# Fitting a nanobody to the strands of a bacterial aspartic protease

A binding site made mostly of beta strands poses a mixed chemical problem. Greasy side chains sit beside charged ones, and any exposed backbone groups need a new hydrogen-bond partner if a binder displaces their water. The binder has to cover the nonpolar surface without leaving polar groups buried and unsatisfied. Here the target is a bacterial clan AA aspartic protease, and the binder is a 117-residue nanobody (VHH).

The target sequence, which may be one domain of the protein: MMMGSVNSRREAIIQFVVLGENHQRQAIKAVIDTGYTGFLTLPSAIITKLGLTWYMQEEGILGDGSLCMFNVFEATVIWDGQIKSIEINESETDPLVGMGLLDGYELNIQGFAGGLVTIKPLS

The starting nanobody: EVQLVESGGGLVQPGRSLTLSCAASGFDSSNKPMGWYRQAPGKQRELVAAIVKRATYYADSVKGRFTISRDNAKNSIYLQMNSLRPEDTALYYCAARLPINDNRQYWGQGTQVTVSS

Co-folded model of the target and the binder:
Amino acid sequence: MMMGSVNSRREAIIQFVVLGENHQRQAIKAVIDTGYTGFLTLPSAIITKLGLTWYMQEEGILGDGSLCMFNVFEATVIWDGQIKSIEINESETDPLVGMGLLDGYELNIQGFAGGLVTIKPLS
Amino acid sequence: EVQLVESGGGLVQPGRSLTLSCAASGFDSSNKPMGWYRQAPGKQRELVAAIVKRATYYADSVKGRFTISRDNAKNSIYLQMNSLRPEDTALYYCAARLPINDNRQYWGQGTQVTVSS
Repeated sequence: MMMGSVNSRREAIIQFVVLGENHQRQAIKAVIDTGYTGFLTLPSAIITKLGLTWYMQEEGILGDGSLCMFNVFEATVIWDGQIKSIEINESETDPLVGMGLLDGYELNIQGFAGGLVTIKPLS
Repeated sequence: EVQLVESGGGLVQPGRSLTLSCAASGFDSSNKPMGWYRQAPGKQRELVAAIVKRATYYADSVKGRFTISRDNAKNSIYLQMNSLRPEDTALYYCAARLPINDNRQYWGQGTQVTVSS
């Protein structure tokens, strides 16, 4: 089971470790975003610091209908006491946790500042 | 066929050291996420240490006492366990995570570590 909290900006926050490739590891605080179907977004500065390996480039469609290319990296995270290898989408926003990491978990959010966030395995 | 074979467990006195080994076969373990888990009687299995290339992770309960390492030439990982305590008594498993975005892990059969007077 993982635990986090809702911050003063009404964001559900969870923290976990990302393992890099240059002897680096980092605890990442991320906003849970159930509208994001991927796994984890990280800004370029963190990707570079951790020395994450470029995996591929994806094509996406922005809200205005235009095409955009997104860099995708590979990383290992410690998620609910488990080693997971996941895709990292490069994005300059705060880090986001998407439905890819929540797959197989129950998310509970107490919807107020300081509210409890829990992520529990469904099985 | 993927296989992970642990060795090096045994009975030791508190304060002593042990080294566990995990030999991988059926895949190249170089740069793959690998780790050591343990399960004490009546408890859930827990991650003890992990390694990806040369980056490492340790559970708080073992930091400063345990060291994970990798030897790519031997396709193996190791767990050096120093200053052993009775609460370190458990069945220790080697694990590897192979496919990206998959929550499936490959497991060894485990090696027993018993710490008692």

None of these binders has been made or assayed, so all structures and binding effects are predictions. The variants form a ranked series, with each step mutating the best design so far, called the reference, and being compared with it. Numbering is sequential along each chain and follows no antibody scheme.

## Step 1: asparagine 101 to glycine

Mutating asparagine 101 to glycine in CDR3 leaves predicted binding about the same. In the reference, Asn101 lies against the target's Phe39 and Glu87, hydrogen bonds to the side chain and backbone of Glu87, and pairs its own backbone with that of target Ser85. Glycine holds none of these contacts steadily.

The contacts do not explain why so large a loss costs so little, although exposed hydrogen bonds often gain little over those made with water. The reference keeps Asn101.

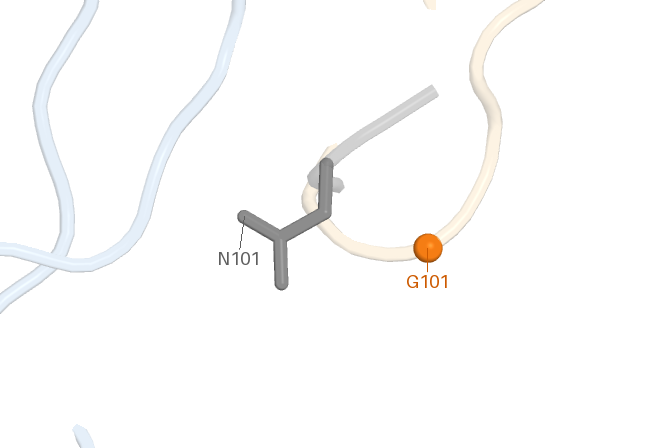
Asparagine 101 to glycine, with the old binder laid onto the new pose, is shown with the old side chain gray and the new residue orange, while target residues, blue in close-ups, are too distant to be drawn. Only one of the repeated predictions is pictured each time, with dashes for its possible hydrogen bonds; only those that persist from model to model count as bonds in the text.

## Step 2: arginine 54 to serine

With arginine 54 to serine in CDR2, predicted binding hardly moves. The arginine only grazes His23 in a target loop, whereas serine settles against it and forms hydrogen bonds involving the backbone of each residue. A fuller set of contacts brings no clear advantage here, and Arg54 stays.

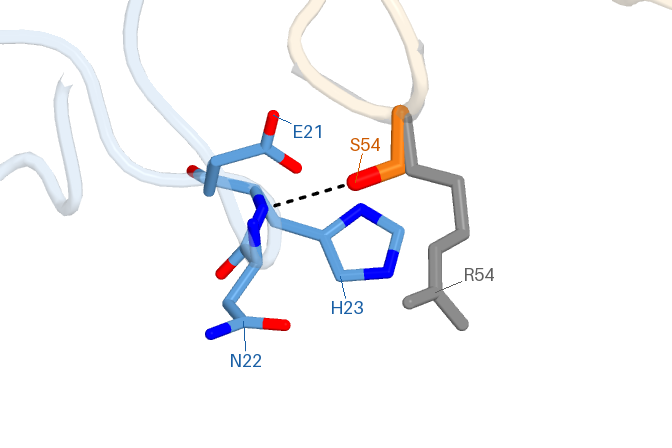
Arginine 54 to serine is shown beside target Glu21, Asn22 and His23.

## Step 3: glutamine 105 to asparagine

Changing glutamine 105 to asparagine in CDR3 is predicted to weaken binding. Gln105 has only marginal contact with target Ile83, yet shortening it by one methylene leaves the nanobody without a reliable modelled position on the target. That faint contact does not account for the result. The mutation is dropped.

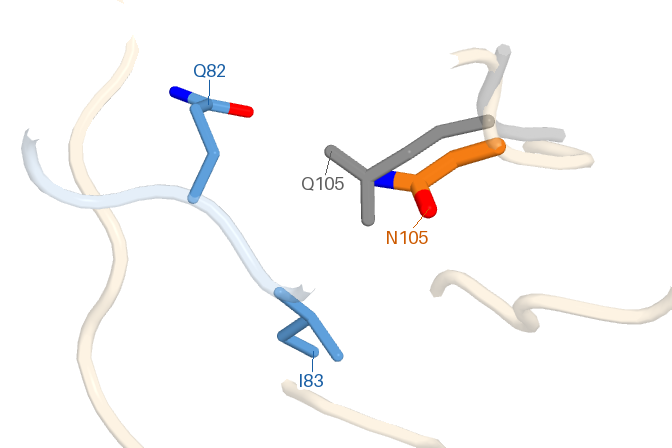
Glutamine 105 to asparagine appears with target Gln82 and Ile83.

## Step 4: alanine 55 to glycine

Alanine 55 to glycine, in CDR2, is expected to weaken binding. Ala55 rests against target His23, and with glycine the bound arrangement becomes uncertain. Removing the methyl group both takes away contact surface and frees the backbone, and either could be responsible. The reference retains alanine.

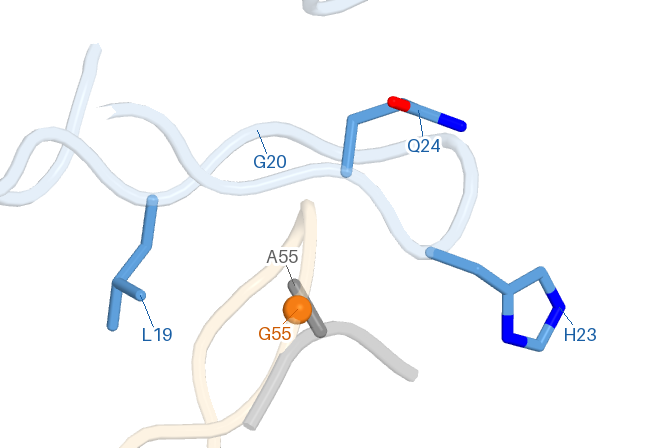
Alanine 55 to glycine is laid onto the earlier design's pose, near target Leu19, Gly20, His23 and Gln24.

## Step 5: isoleucine 100 to tyrosine

Predicted binding weakens on mutating isoleucine 100 to tyrosine. This CDR3 isoleucine nestles among the target's Tyr55, Glu74, Ser85, Ile86 and Glu87, while the tyrosine variant cannot be placed with confidence. A compact, branched hydrocarbon may suit this patch better than a long, flat ring with a polar tip. Ile100 remains.

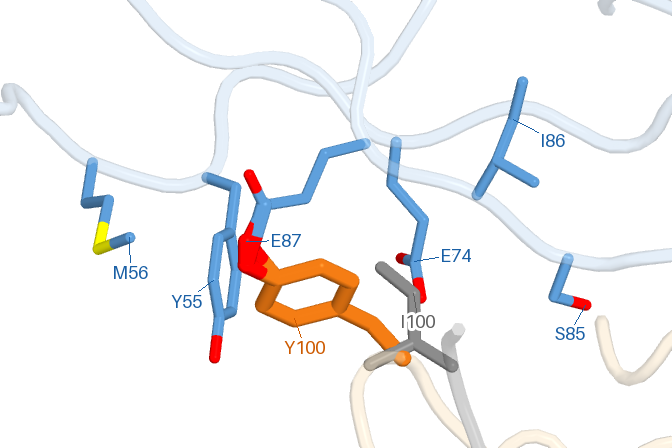
Isoleucine 100 to tyrosine is drawn among target Tyr55, Met56, Glu74, Ser85, Ile86 and Glu87.

## Step 6: glutamine 105 to valine

Taking glutamine 105 to valine is predicted to weaken binding. The glutamine's light brush with target Ile83 gives way to a complex with no dependable geometry. Polar asparagine and nonpolar valine both fall short, so glutamine's length may matter, perhaps in supporting the base of CDR3. The target contacts cannot settle this, and Gln105 is kept.

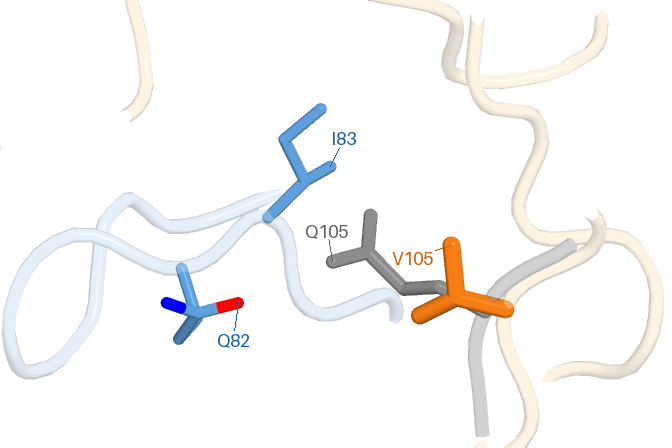
Glutamine 105 to valine is shown near target Gln82 and Ile83.

## Step 7: alanine 55 to serine

The mutation of alanine 55 to serine is roughly neutral for predicted binding. Alanine's contact with target His23 is exchanged for a hydrogen bond to the backbone of target Gly20, and the nanobody's Arg54 gains one to target Asn22.

Since serine is tolerated and glycine is not, the position seems to benefit from a small side chain, polar or otherwise. Without a clear gain, the reference keeps Ala55.

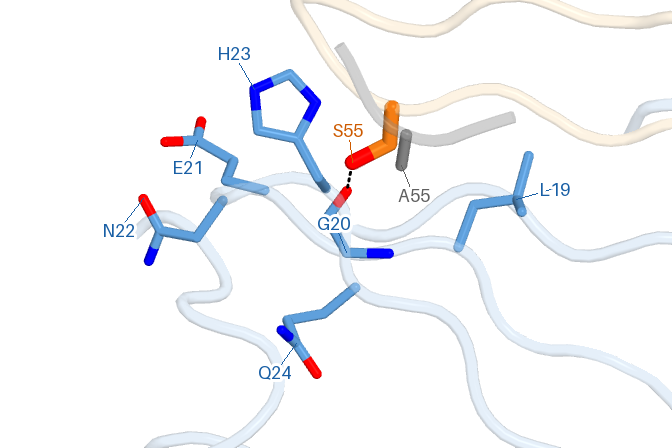
Alanine 55 to serine is shown along the target stretch from Leu19 to Gln24.

## Step 8: glycine 35 to tyrosine

Glycine 35 to tyrosine, in CDR1, is predicted to weaken binding severely. Gly35 sits just within reach of target Ile83, and the variant has no convincing docked arrangement. The nanobody's Tyr37, Leu47, Ala50 and Arg97 already surround that isoleucine, so there is probably no room for an added ring. Glycine stays.

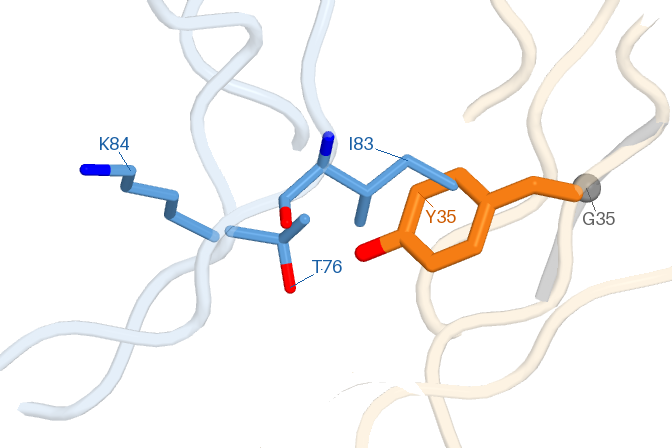
Glycine 35 to tyrosine is laid onto the earlier design's pose, with target Thr76, Ile83 and Lys84.

## Step 9: threonine 56 to leucine

Weaker binding is predicted for threonine 56 to leucine in CDR2. Thr56 only skims the target's Leu19 and Arg25, and with leucine the nanobody's placement is unreliable. The contacts offer little explanation, though beta-branched threonine favors extended backbones and might help shape this segment. The reference is unchanged.

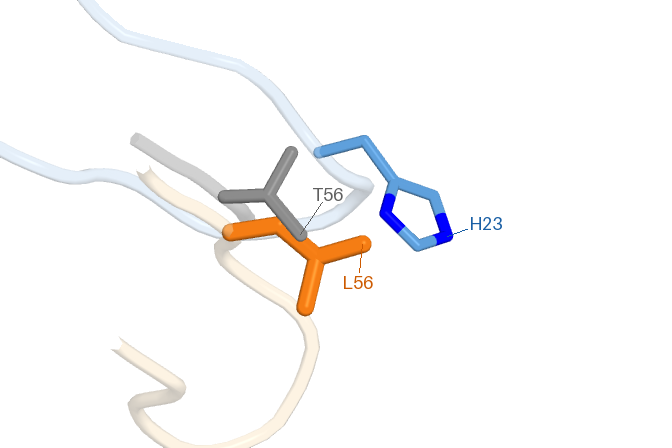
Threonine 56 to leucine appears beside target His23.

## Step 10: valine 52 to glycine

Cutting valine 52 to glycine is expected to weaken binding sharply. From CDR2, Val52 covers the target's Leu19 and Thr76, and without it no well-defined complex emerges. The likely cost is a gap in the nonpolar packing across these strands, possibly compounded by a looser loop. Val52 is retained.

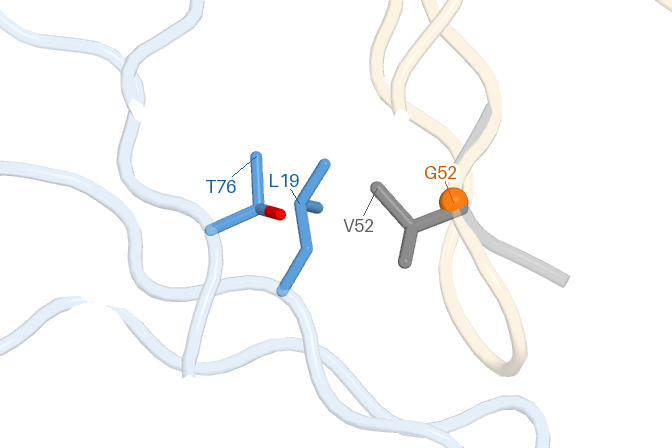
Valine 52 to glycine is laid onto the earlier design's pose, facing target Leu19 and Thr76.

## Step 11: alanine 50 to tyrosine

Mutating alanine 50 to tyrosine in CDR2 greatly weakens predicted binding. The alanine's methyl group meets target Ile83 directly, whereas the tyrosine variant finds no trustworthy fit. As at nanobody position 35, a large ring probably crowds the space that Ile83 occupies. The starting design is still the reference.

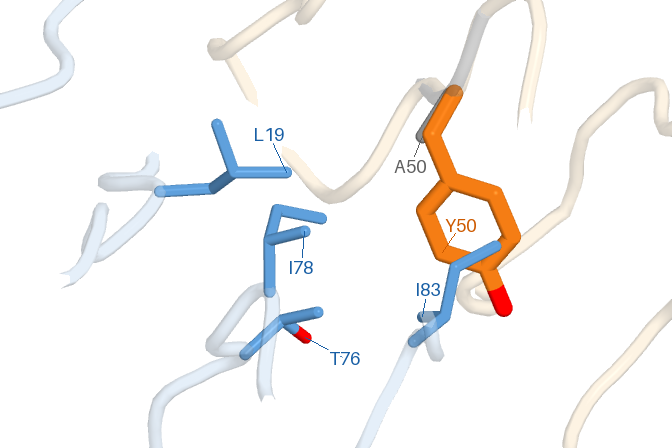
Alanine 50 to tyrosine is laid onto the earlier design's pose, among target Leu19, Thr76, Ile78 and Ile83.

## Step 12: tyrosine 57 to tryptophan

Tyrosine 57 to tryptophan, in CDR2, is predicted to strengthen binding. Both rings lie on the same target residues, Val17, Leu19 and Ile78. These side chains are all aliphatic, so the broader indole plausibly shields more of them from water.

Elsewhere, the nanobody's Tyr37 loses its packing against target Ile83, as does its Arg97 against target Lys84. The variant comes out ahead despite this and becomes the reference.

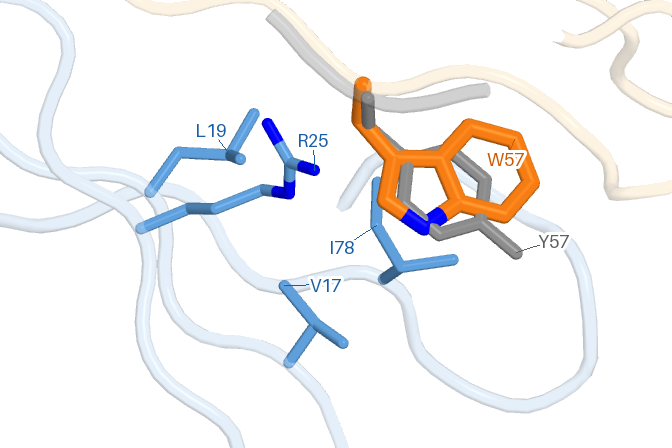
Tyrosine 57 to tryptophan is shown with target Val17, Leu19, Arg25 and Ile78.

## Step 13: proline 99 to arginine

Changing proline 99 to arginine in CDR3 is predicted to strengthen binding by a large margin. Pro99 has no persistent contact with the target, and arginine merely brushes target Ser85, so direct contacts do not explain the gain.

Releasing proline's backbone constraint might let the loop sit better, or the positive charge might complement the target's Glu74 and Glu87 from a distance. This mutation cannot separate those ideas. Arg99 joins Trp57 in the reference.

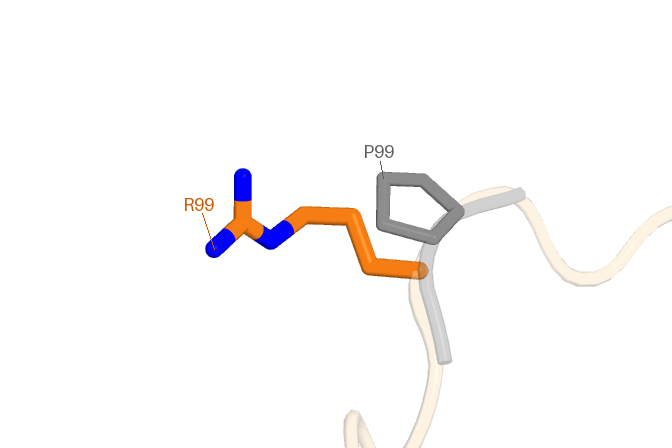
Proline 99 to arginine is shown with no target residue near enough to draw.

## Step 14: glycine 35 to methionine

Much weaker binding is predicted for glycine 35 to methionine. Where glycine scarcely reaches target Ile83, methionine presses against it, and the nanobody's Ala50 also gains contact there. However, framework residue Tyr37 loses its hydrogen bond to the Ile83 backbone, and both Tyr37 and its framework neighbor Leu47 lose contact with target Gln82.

The added bulk seems to buy nonpolar contact at the expense of the surrounding fit. Together with the tyrosine result, this suggests that position 35 needs to leave space, and glycine is kept.

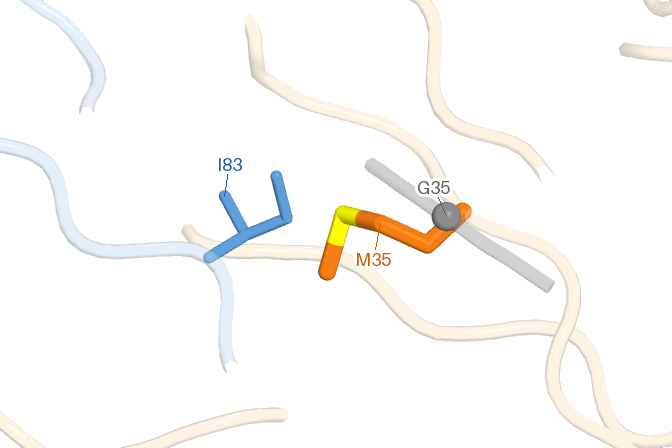
Glycine 35 to methionine is drawn next to target Ile83.

## Step 15: methionine 34 to tryptophan

The CDR1 mutation of methionine 34 to tryptophan is expected to weaken binding. Either residue makes only glancing contact with target Ile83, and the nanobody's Arg54 gains packing against target Asn22, so the contacts reveal no cause. This position usually points into a nanobody's core, where tryptophan could disturb the support for the loops. Met34 stays.

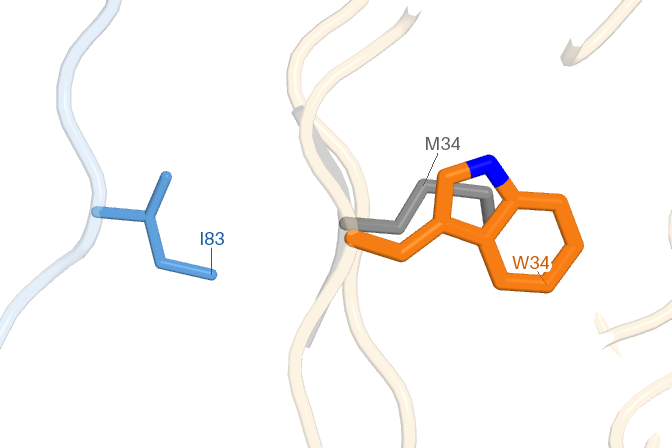
Methionine 34 to tryptophan appears with target Ile83.

## Step 16: arginine 97 to valine

Predicted binding strengthens with arginine 97 to valine in CDR3. In the reference, Arg97 hydrogen bonds to target Gln82 and the backbone of target Ile83, while lying along Ile83 and Lys84. Valine keeps only the packing against Ile83.

Arginine is costly to strip of water and hold still, and its hydrogen bonds may not repay that cost here. Valine could supply the useful nonpolar contact more cheaply. Val97 is carried into the reference.

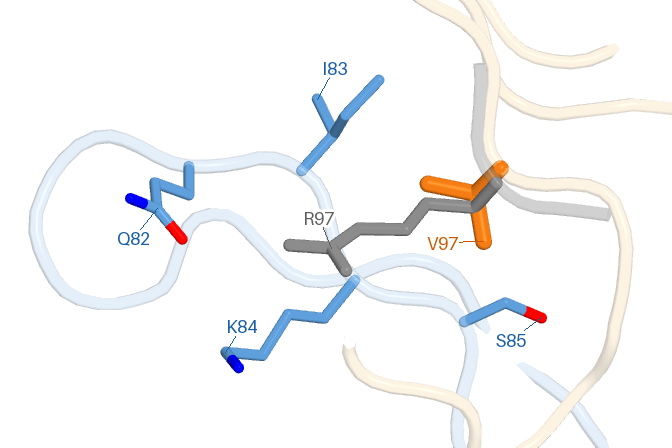
Arginine 97 to valine is shown alongside target Gln82, Ile83, Lys84 and Ser85.

## Step 17: isoleucine 100 to tyrosine

On the updated reference, isoleucine 100 to tyrosine is again predicted to weaken binding. This time the variant has a defined fit, preserving isoleucine's contacts with target Tyr55, Glu74, Ile86 and Glu87 and adding Ser85. Touching more of the target does not help, and the loss in both backgrounds suggests that tyrosine's shape or polarity suits the patch less well. Ile100 is retained.

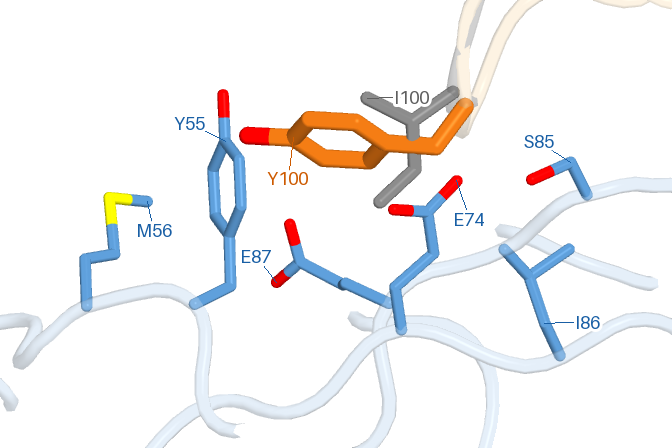
Isoleucine 100 to tyrosine is shown with target Tyr55, Met56, Glu74, Ser85, Ile86 and Glu87.

## What this target wants from a binder

The best design of the series combines tyrosine 57 to tryptophan, proline 99 to arginine and arginine 97 to valine. It is predicted to bind far more strongly than the start, and its interface is modelled with confidence.

The final nanobody: EVQLVESGGGLVQPGRSLTLSCAASGFDSSNKPMGWYRQAPGKQRELVAAIVKRATWYADSVKGRFTISRDNAKNSIYLQMNSLRPEDTALYYCAAVLRINDNRQYWGQGTQVTVSS

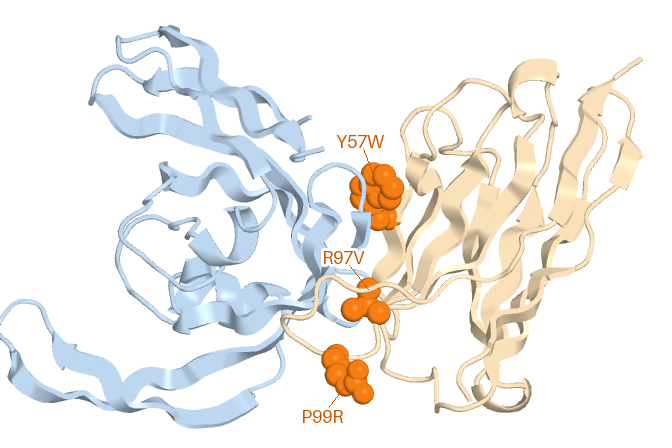
The whole final complex is shown with the target pale blue, the binder pale orange and the side chains that differ from the start as orange spheres.

The predictions favor generous nonpolar cover over the target's Val17, Leu19, Thr76 and Ile78, supplied by a broad aromatic at nanobody position 57 and valine at 52. Around target Ile83 they favor a close, uncrowded fit. There the nanobody's Leu47 and Val97 provide hydrocarbon contact, Tyr37 hydrogen bonds to the target backbone, and Gly35 and Ala50 stay small. In CDR3, isoleucine is preferred to tyrosine at 100, and arginine is strongly preferred to proline at 99 despite making little contact.

Polar contacts complete the modelled interface. The nanobody's Lys53 forms a salt bridge with target Glu21, and its Arg54, Asn101 and Asn103 hydrogen bond to target Asn22, Glu87 and Lys84, respectively. Positions 54 and 101 each tolerate the replacement tried, while the importance of 53 and 103 is untested.

The predictions argue against bulky side chains at nanobody positions 35 and 50, glycine at 52 or 55, tryptophan at 34, leucine at 56, and shortening Gln105 to asparagine or valine. Overall, they favor side chains matched to the available space, even when an alternative offers more contacts or hydrogen bonds.